Scientist: The target is a bacterial TIGR04076 family protein, with this sequence: MKISPKNSWTEEMTVEEEKGGIKFIATVTGLKGDCHAHHRLGQTIELNCYESGGLCGFFYHDIFPYLNAMQFGGKYPWWDKDMIEVECPDRYNTVSLRIERKK

The starting binder is a nanobody: EVQLQASGGGLVQAGGSLRLSCAASRSISDFISMGWYRQAPGKQRELVASINSYDSTVYPDSVKGRFAISRDNAENTVYLQMNSLKPEDTAVYYCNTYLDNRREFWGQGTQVTVSS

In silico complex, binder last:
């Protein structure tokens, strides 16, 4: 019997996930006010934990835990791990975003 | 480099339908999304419909339920089906694409005029 150290966090990662090749498609689905990062309704960005794709830095920072969970096999019990809908933290100039895992 | 050709505009009675086409000069499977925008005289250009590579769609409330975007990868063409047209839908309609995060391309506009 062979015994090897295992890290349960990384054991089920695919080669694609380990290389950081997983990408997501983010679509601007809503706008309230005037986005200081100049995002526009319908704008589409590819992004992941390594590349922001030009998403507003405040928004990218705020959603990073979700990207991290979805990219590296984490789970949250309250949403679909292949897609989330989120709003940026600016309550006055709010961007709504749909993020879907690229297949 | 991407060239987009929008067509299918015209004059139509209120309540009527039109189908716009946007033909691309390369495979649309390369794009992360395609969309339709419109601009009426004196107004800002606004989104009408967007479709991404997963066929997920976005519509503003003003057209939701009346307009439908679709794509045909074999024909390298994106369509906008416009139903229940109203005079306020009168505008120049433009298609665009996001090839990647840095490259966005626009087609020439096609005029849609809805008479009462």
């Amino acid at each position: 019997m062979k015994i090897s150290p295992k890290n349960s966090w990384t054991e089920e990662m695919t080669v694609e996930e380990e290389k950081g090749g997983i990408k997501f498609i983010a679509t601007v689905t809503g706008l309230k006010g005037d986005c200081h990062a100049h995002h526009r309704l319908g704008q589409t960005i590819e992004l992941n934990c390594y590349e922001s794709g030009g998403l507003c830095g405040f928004f990218y920072h705020d959603i990073f835990p979700y990207l991290n969970a979805m990219q590296f096999g984490g789970k949250y019990p309250w949403w679909d791990k292949d897609m989330i809908e989120v709003e940026c933290p600016d309550r006055y100039n709010t961007v709504s975003l749909r993020i879907e895992r690229k297949k | 480099e991407v060239q987009l050709q929008a067509s299918g505009g015209g004059l139509v009675q209120a309540g009527g339908s039109l189908r716009l086409s946007c033909a691309a000069s390369r495979s649309i499977s390369d794009f992360i999304s395609m969309g339709w925008y419109r601009q009426a005289p004196g107004k800002q250009r606004e989104l009408v419909a967007s479709i991404n590579s997963y066929d997920s769609t976005v519509y503003p409330d003003s057209v939701k339920g009346r307009f439908a975007i679709s794509r045909d990868n074999a024909e390298n063409t994106v369509y906008l089906q416009m139903n229940s047209l109203k005079p306020e839908d009168t505008a120049v309609y433009y298609c665009n694409t996001y090839l990647d995060n840095r490259r966005e391309f626009w087609g020439q506009g096609t005029q849609v005029t809805v008479s009462s």

How does it sit on the target?

Colleague: Every structure and binding effect here is a computed estimate that only experiments could confirm. Numbering runs sequentially along each chain, not by an antibody scheme.

The binder lies mostly across target strands. In CDR1, Ile32 and Ser33 meet the target around Thr44. In CDR2, Asn52, Tyr54 and Ser56 gather around target Glu100, while Thr57 and Val58 reach target Arg98 and Thr29. CDR3 brings Tyr98 and Glu104 to target Arg40, and Asn101 to target Glu46. Framework residues Tyr37 and Leu47 touch target Leu41.

Scientist: What does the swap N52G do in CDR2?

Colleague: The modelled interaction gets much weaker. Asn52 rests against target Ile25 and hydrogen-bonds to target Glu100. Glycine has no side chain for either job and loosens the backbone, which may explain the loss, though the variant cannot be placed reliably.

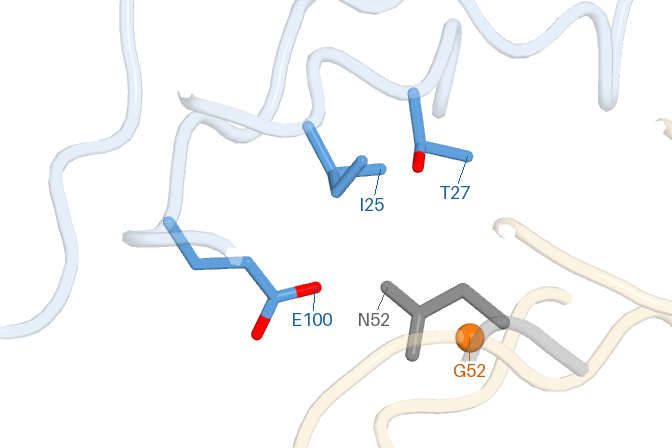
N52G beside target Ile25, Thr27 and Glu100, with the old side chain in gray, the new residue in orange and target residues in blue. Here and below, any dashes link polar atoms that lie close in one sampled model; only those that persist from model to model count as bonds in the text.

Scientist: And N101L, in CDR3?

Colleague: That is a large predicted loss. Asn101 touches target Ile45, Glu46 and Gly53 and hydrogen-bonds to the Glu46 backbone. Leucine is similar in size, but its side chain cannot make that bond. No trustworthy pose emerges to show what it does instead.

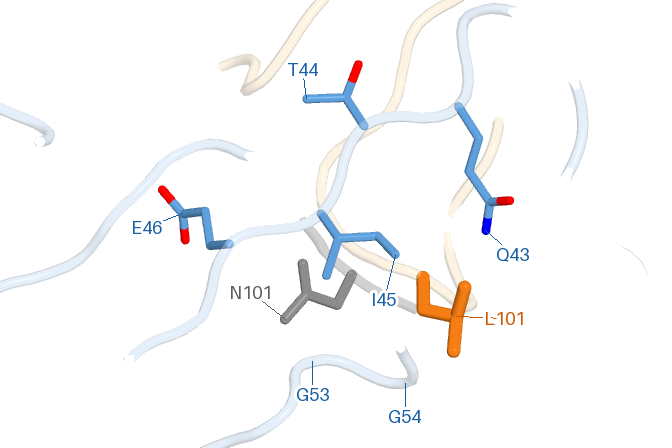
N101L laid onto the earlier design's pose, near target Ile45, Glu46 and Gly53.

Scientist: How does Y54H fare in CDR2?

Colleague: It is about level by the score, so Tyr54 stays. Tyrosine touches target Ile25 and the stretch from Glu100 to Lys103, bonding to the Lys103 backbone. Histidine keeps that bond and adds one to the backbone of target Arg101, but leaves Ile25 and Glu100. Binder Ile32 also loses target Ile45. These changes may cancel out.

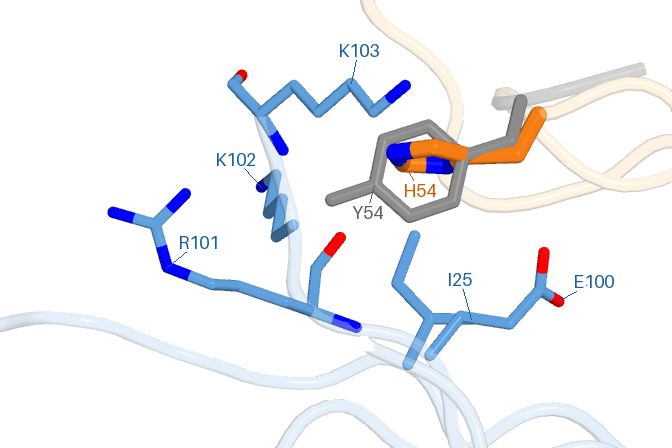
Y54H with target Ile25 and Glu100 through Lys103.

Scientist: What about E104L in CDR3?

Colleague: The modelled interface deteriorates. Glu104 forms a salt bridge with target Arg40, and uncharged leucine cannot replace it. That is the likely cause, although the variant's placement is uncertain.

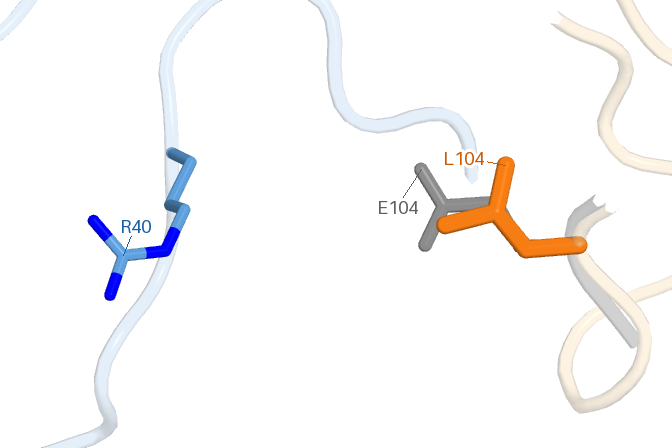
E104L beside target Arg40.

Scientist: What happens with S50F in CDR2?

Colleague: It is far inferior by the score. Ser50 only grazes target Gly42, and the phenylalanine variant has no dependable pose. A light contact need not mean spare room, and the ring may simply be too large here.

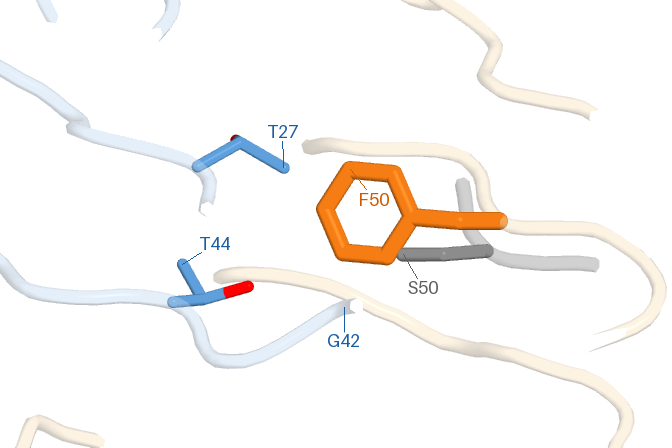
S50F near target Thr27, Gly42 and Thr44.

Scientist: And N101T, back in CDR3?

Colleague: The modelled interaction gets weaker, so the starting design remains the running best. Threonine keeps target Ile45, Gly53 and the bond to the Glu46 backbone, but no longer nestles against Glu46. Elsewhere, binder Ser56 gains a hydrogen bond to target Arg98, and binder Ile32 loses Ile45. Asparagine's shape seems to matter along with its bonding.

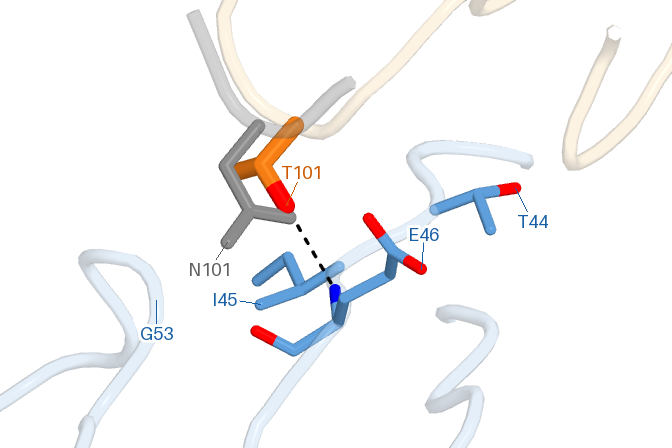
N101T with target Thr44, Ile45, Glu46 and Gly53.

Scientist: What does V58L do in CDR2?

Colleague: The modelled interface improves, and this variant becomes the running best. Both side chains lean on target Thr29, while binder Ile32 trades target Ile45 for Ile25. The longer leucine might fit more snugly, but the contacts do not clearly explain the gain.

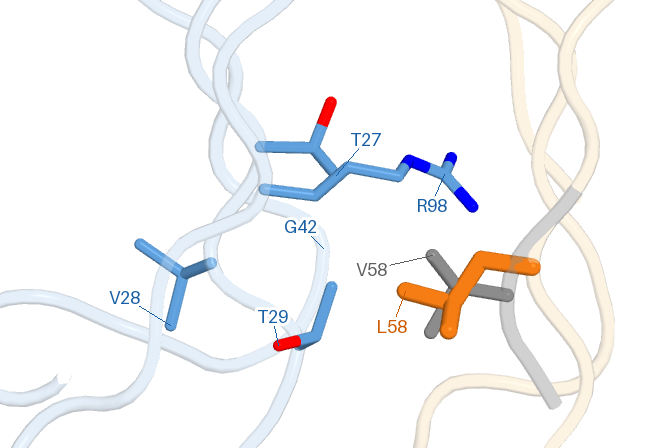
V58L near target Thr27, Thr29 and Arg98.

Scientist: With Leu58 in place, how does Y54W fare?

Colleague: It brings a predicted loss. In the running best, Tyr54 lies against target Glu100, Arg101 and Lys102. Tryptophan exchanges Lys102 for Lys103 and adds a hydrogen bond to the Arg101 backbone. Its bulkier double ring may fit poorly enough to outweigh that bond.

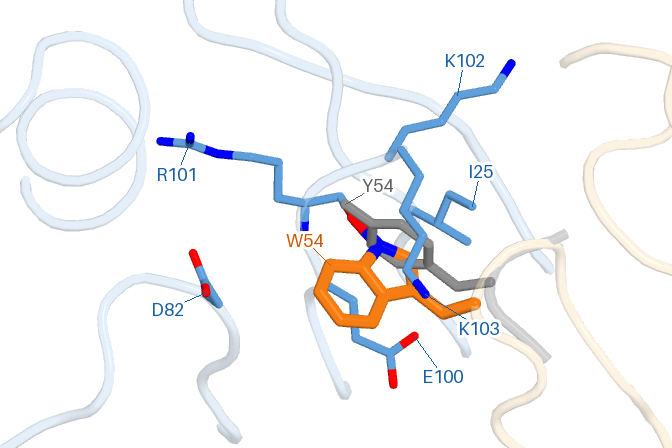
Y54W with target Ile25, Asp82 and Glu100 through Lys103.

Scientist: And Y54L at the same position?

Colleague: That is superior by the score, and Leu54 joins Leu58 in the running best. Leucine keeps target Glu100, gives up Arg101 and Lys102, and picks up target Ile25. A compact aliphatic side chain plausibly suits the nonpolar surface offered by Ile25 and the carbon stem of Glu100.

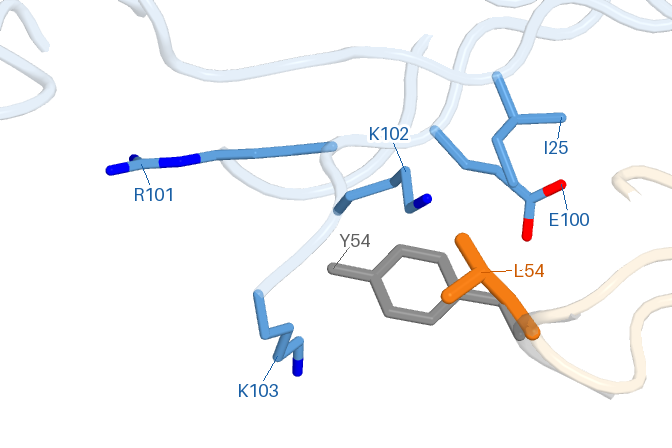
Y54L beside target Ile25 and Glu100 through Lys103.

Scientist: What about I32L, in CDR1?

Colleague: The modelled interaction gets stronger, and the swap is carried forward. By this stage Ile32 touches only target Thr44, whereas leucine spans Thr44, Ile45 and Glu46. The two are isomers, so moving the branch away from the backbone probably lets the side chain settle along this strand.

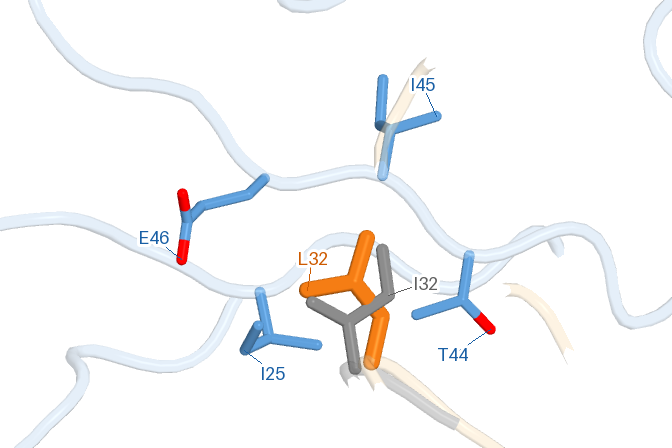
I32L with target Ile25, Thr44, Ile45 and Glu46.

Scientist: How does R102Y do in CDR3?

Colleague: The modelled interaction is essentially unchanged, and Arg102 stays. Neither arginine nor tyrosine makes a lasting contact with the target, which probably explains why removing the charge matters so little.

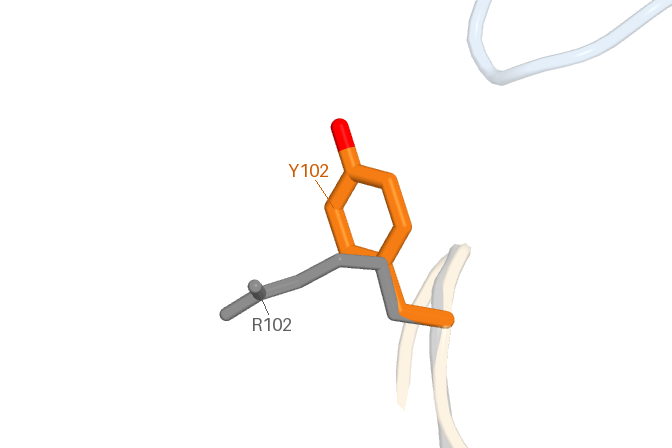
R102Y, with no target residue close enough to be drawn.

Scientist: And its neighbour, with N101H?

Colleague: The modelled interface deteriorates. Histidine holds no consistent contact, so asparagine's fit against target Ile45, Glu46 and Gly53 disappears along with the backbone hydrogen bond. Histidine can form such bonds, but its ring may be the wrong shape for this spot.

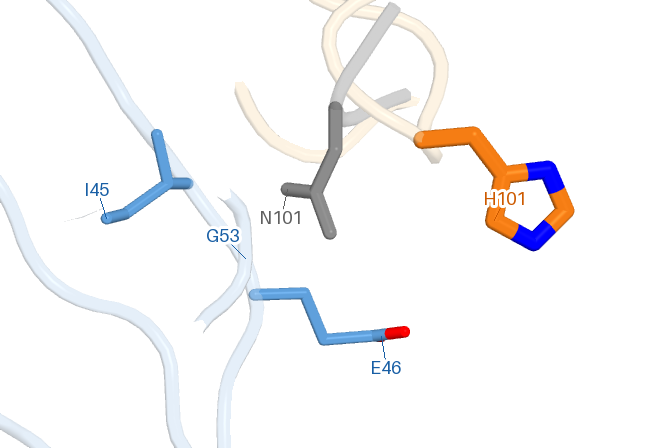
N101H near target Ile45, Glu46 and Gly53.

Scientist: What does S33F do in CDR1?

Colleague: It causes a large predicted loss. Ser33 both touches and hydrogen-bonds to target Thr44, and phenylalanine keeps only the touch. Binder Tyr37 also loses its bond to the backbone of target Leu41, although binder Leu32 gains target Ile25. The ring may be wedging into a tight space.

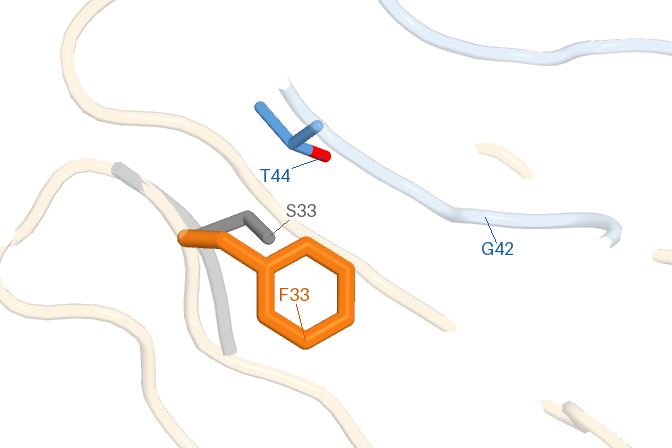
S33F beside target Gly42 and Thr44.

Scientist: And S33T?

Colleague: It is inferior by the score, though less severely than phenylalanine. Threonine still meets target Thr44 but makes no hydrogen bond to it, despite having a hydroxyl. The bond from binder Tyr37 to target Leu41 goes again. Even one extra methyl group may crowd this position.

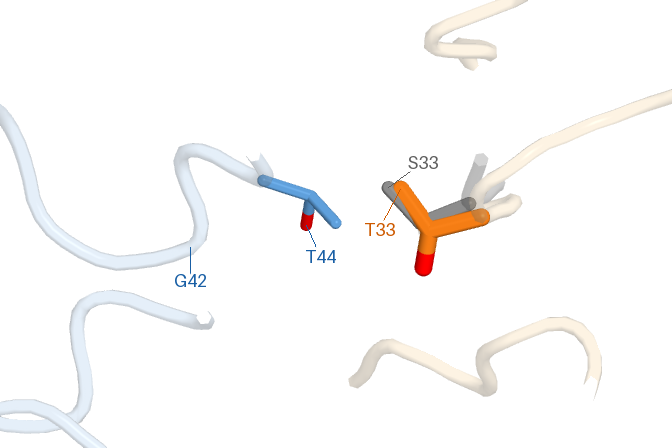
S33T beside target Gly42 and Thr44.

Scientist: What happens next door with L32Y?

Colleague: There is no clear predicted gain or loss, so Leu32 stays. Tyrosine keeps leucine's contacts with target Thr44, Ile45 and Glu46, reaches target Ile25, and hydrogen-bonds to Glu46. Those additions bring no evident benefit, perhaps because the new bond only replaces bonds to water.

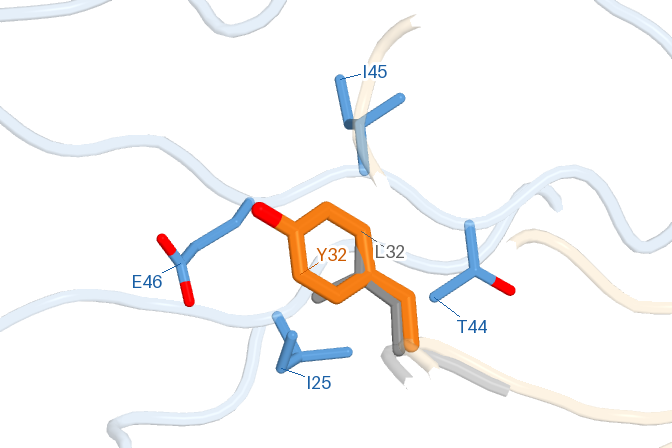
L32Y with target Ile25, Thr44, Ile45 and Glu46.

Scientist: What about L58V, which restores the original CDR2 residue?

Colleague: It roughly ties by the score, and Leu58 is retained. Either residue touches target Thr29, and with valine, binder Ser56 gains a hydrogen bond to target Arg98. Leucine's earlier advantage may therefore depend on the surrounding residues, or be less secure than it first looked.

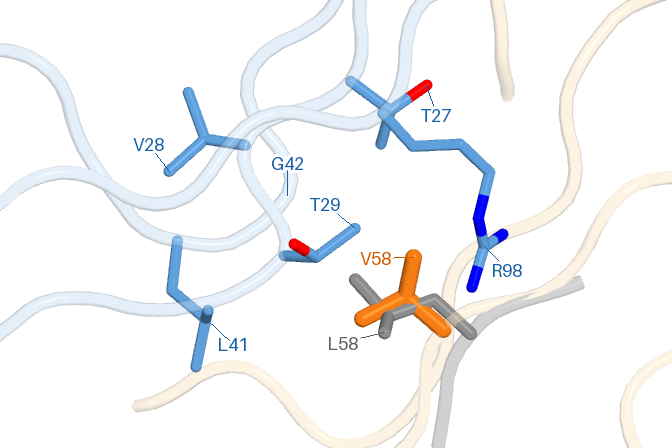
L58V near target Thr27, Thr29 and Arg98.

Scientist: How does S53D fare in CDR2?

Colleague: The modelled interaction stays about the same, and the swap is not kept. Ser53 just brushes target Ile25, while aspartate forms a salt bridge with target Lys102. Pairing with a flexible lysine near the chain's end may repay little more than the cost of shedding water.

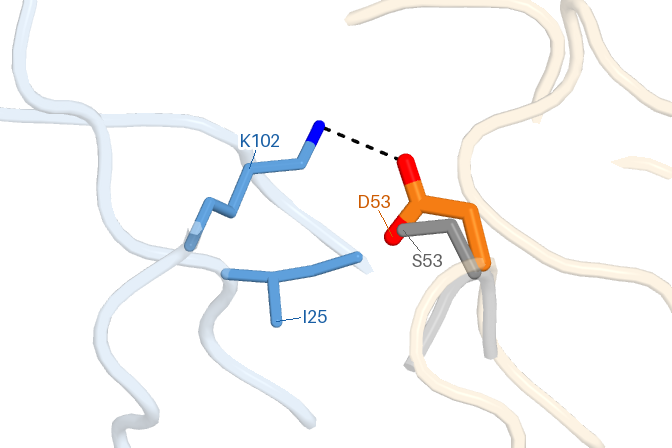
S53D with target Ile25 and Lys102.

Scientist: And S33A, in CDR1?

Colleague: The modelled interface holds steady, and Ser33 stays. Alanine touches target Thr44 without serine's hydrogen bond, and binder Tyr37 loses its bond to target Leu41. Phenylalanine and threonine lose those same bonds, so their predicted losses are more likely due to size.

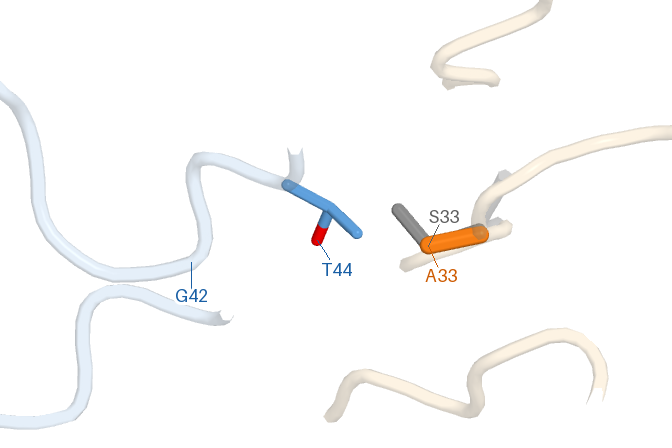
S33A beside target Gly42 and Thr44.

Scientist: What does T57R do in CDR2?

Colleague: It makes little difference by the score, so Thr57 remains. Both residues hydrogen-bond to target Arg98 through their own backbone, which is presumably why the side chain can change without much effect.

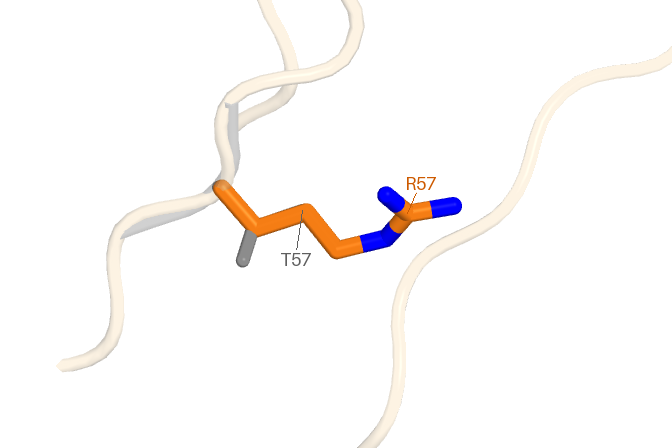
T57R, with no target residue near enough to be drawn.

Scientist: Which design comes out best overall?

Colleague: The one carrying I32L/Y54L/V58L. It is far superior to the start by the score, although its predicted interface is only moderately confident. Its sequence is: EVQLQASGGGLVQAGGSLRLSCAASRSISDFLSMGWYRQAPGKQRELVASINSLDSTLYPDSVKGRFAISRDNAENTVYLQMNSLKPEDTAVYYCNTYLDNRREFWGQGTQVTVSS

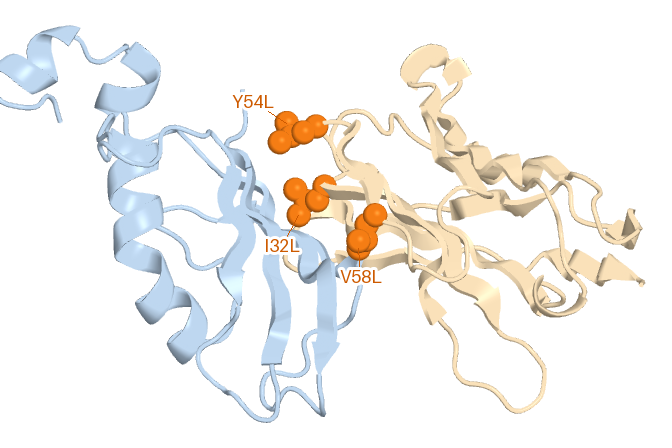
The whole final complex, with the target in pale blue, the binder in pale orange and the I32L/Y54L/V58L side chains as orange spheres.

Scientist: So what does this target want from a binder?

Colleague: The predictions favor well-fitted, medium-sized nonpolar side chains among a few polar anchors. Leucine at binder position 32 covers target Thr44 through Glu46, and tyrosine does about as well. Leucine at 54 meets target Ile25 and Glu100, and also Lys102 in the final model. At 58, either leucine or valine serves against target Thr29.

The anchors to keep are Asn52 for target Ile25 and Glu100, Asn101 for the target backbone at Glu46, and acidic Glu104 for target Arg40. Binder position 33 should stay as small as serine or alanine. Binder Tyr37, Leu47, Ser56 and Tyr98 also line the interface, but no variant tests them.

The predictions argue against added bulk at binder positions 33 and 50, tryptophan at 54, and replacing the anchors, even with another polar residue at 101. They give no clear reward for an extra hydrogen bond from 32 or a salt bridge from 53, so once the anchors are in place, they favor close fit over additional polar contacts.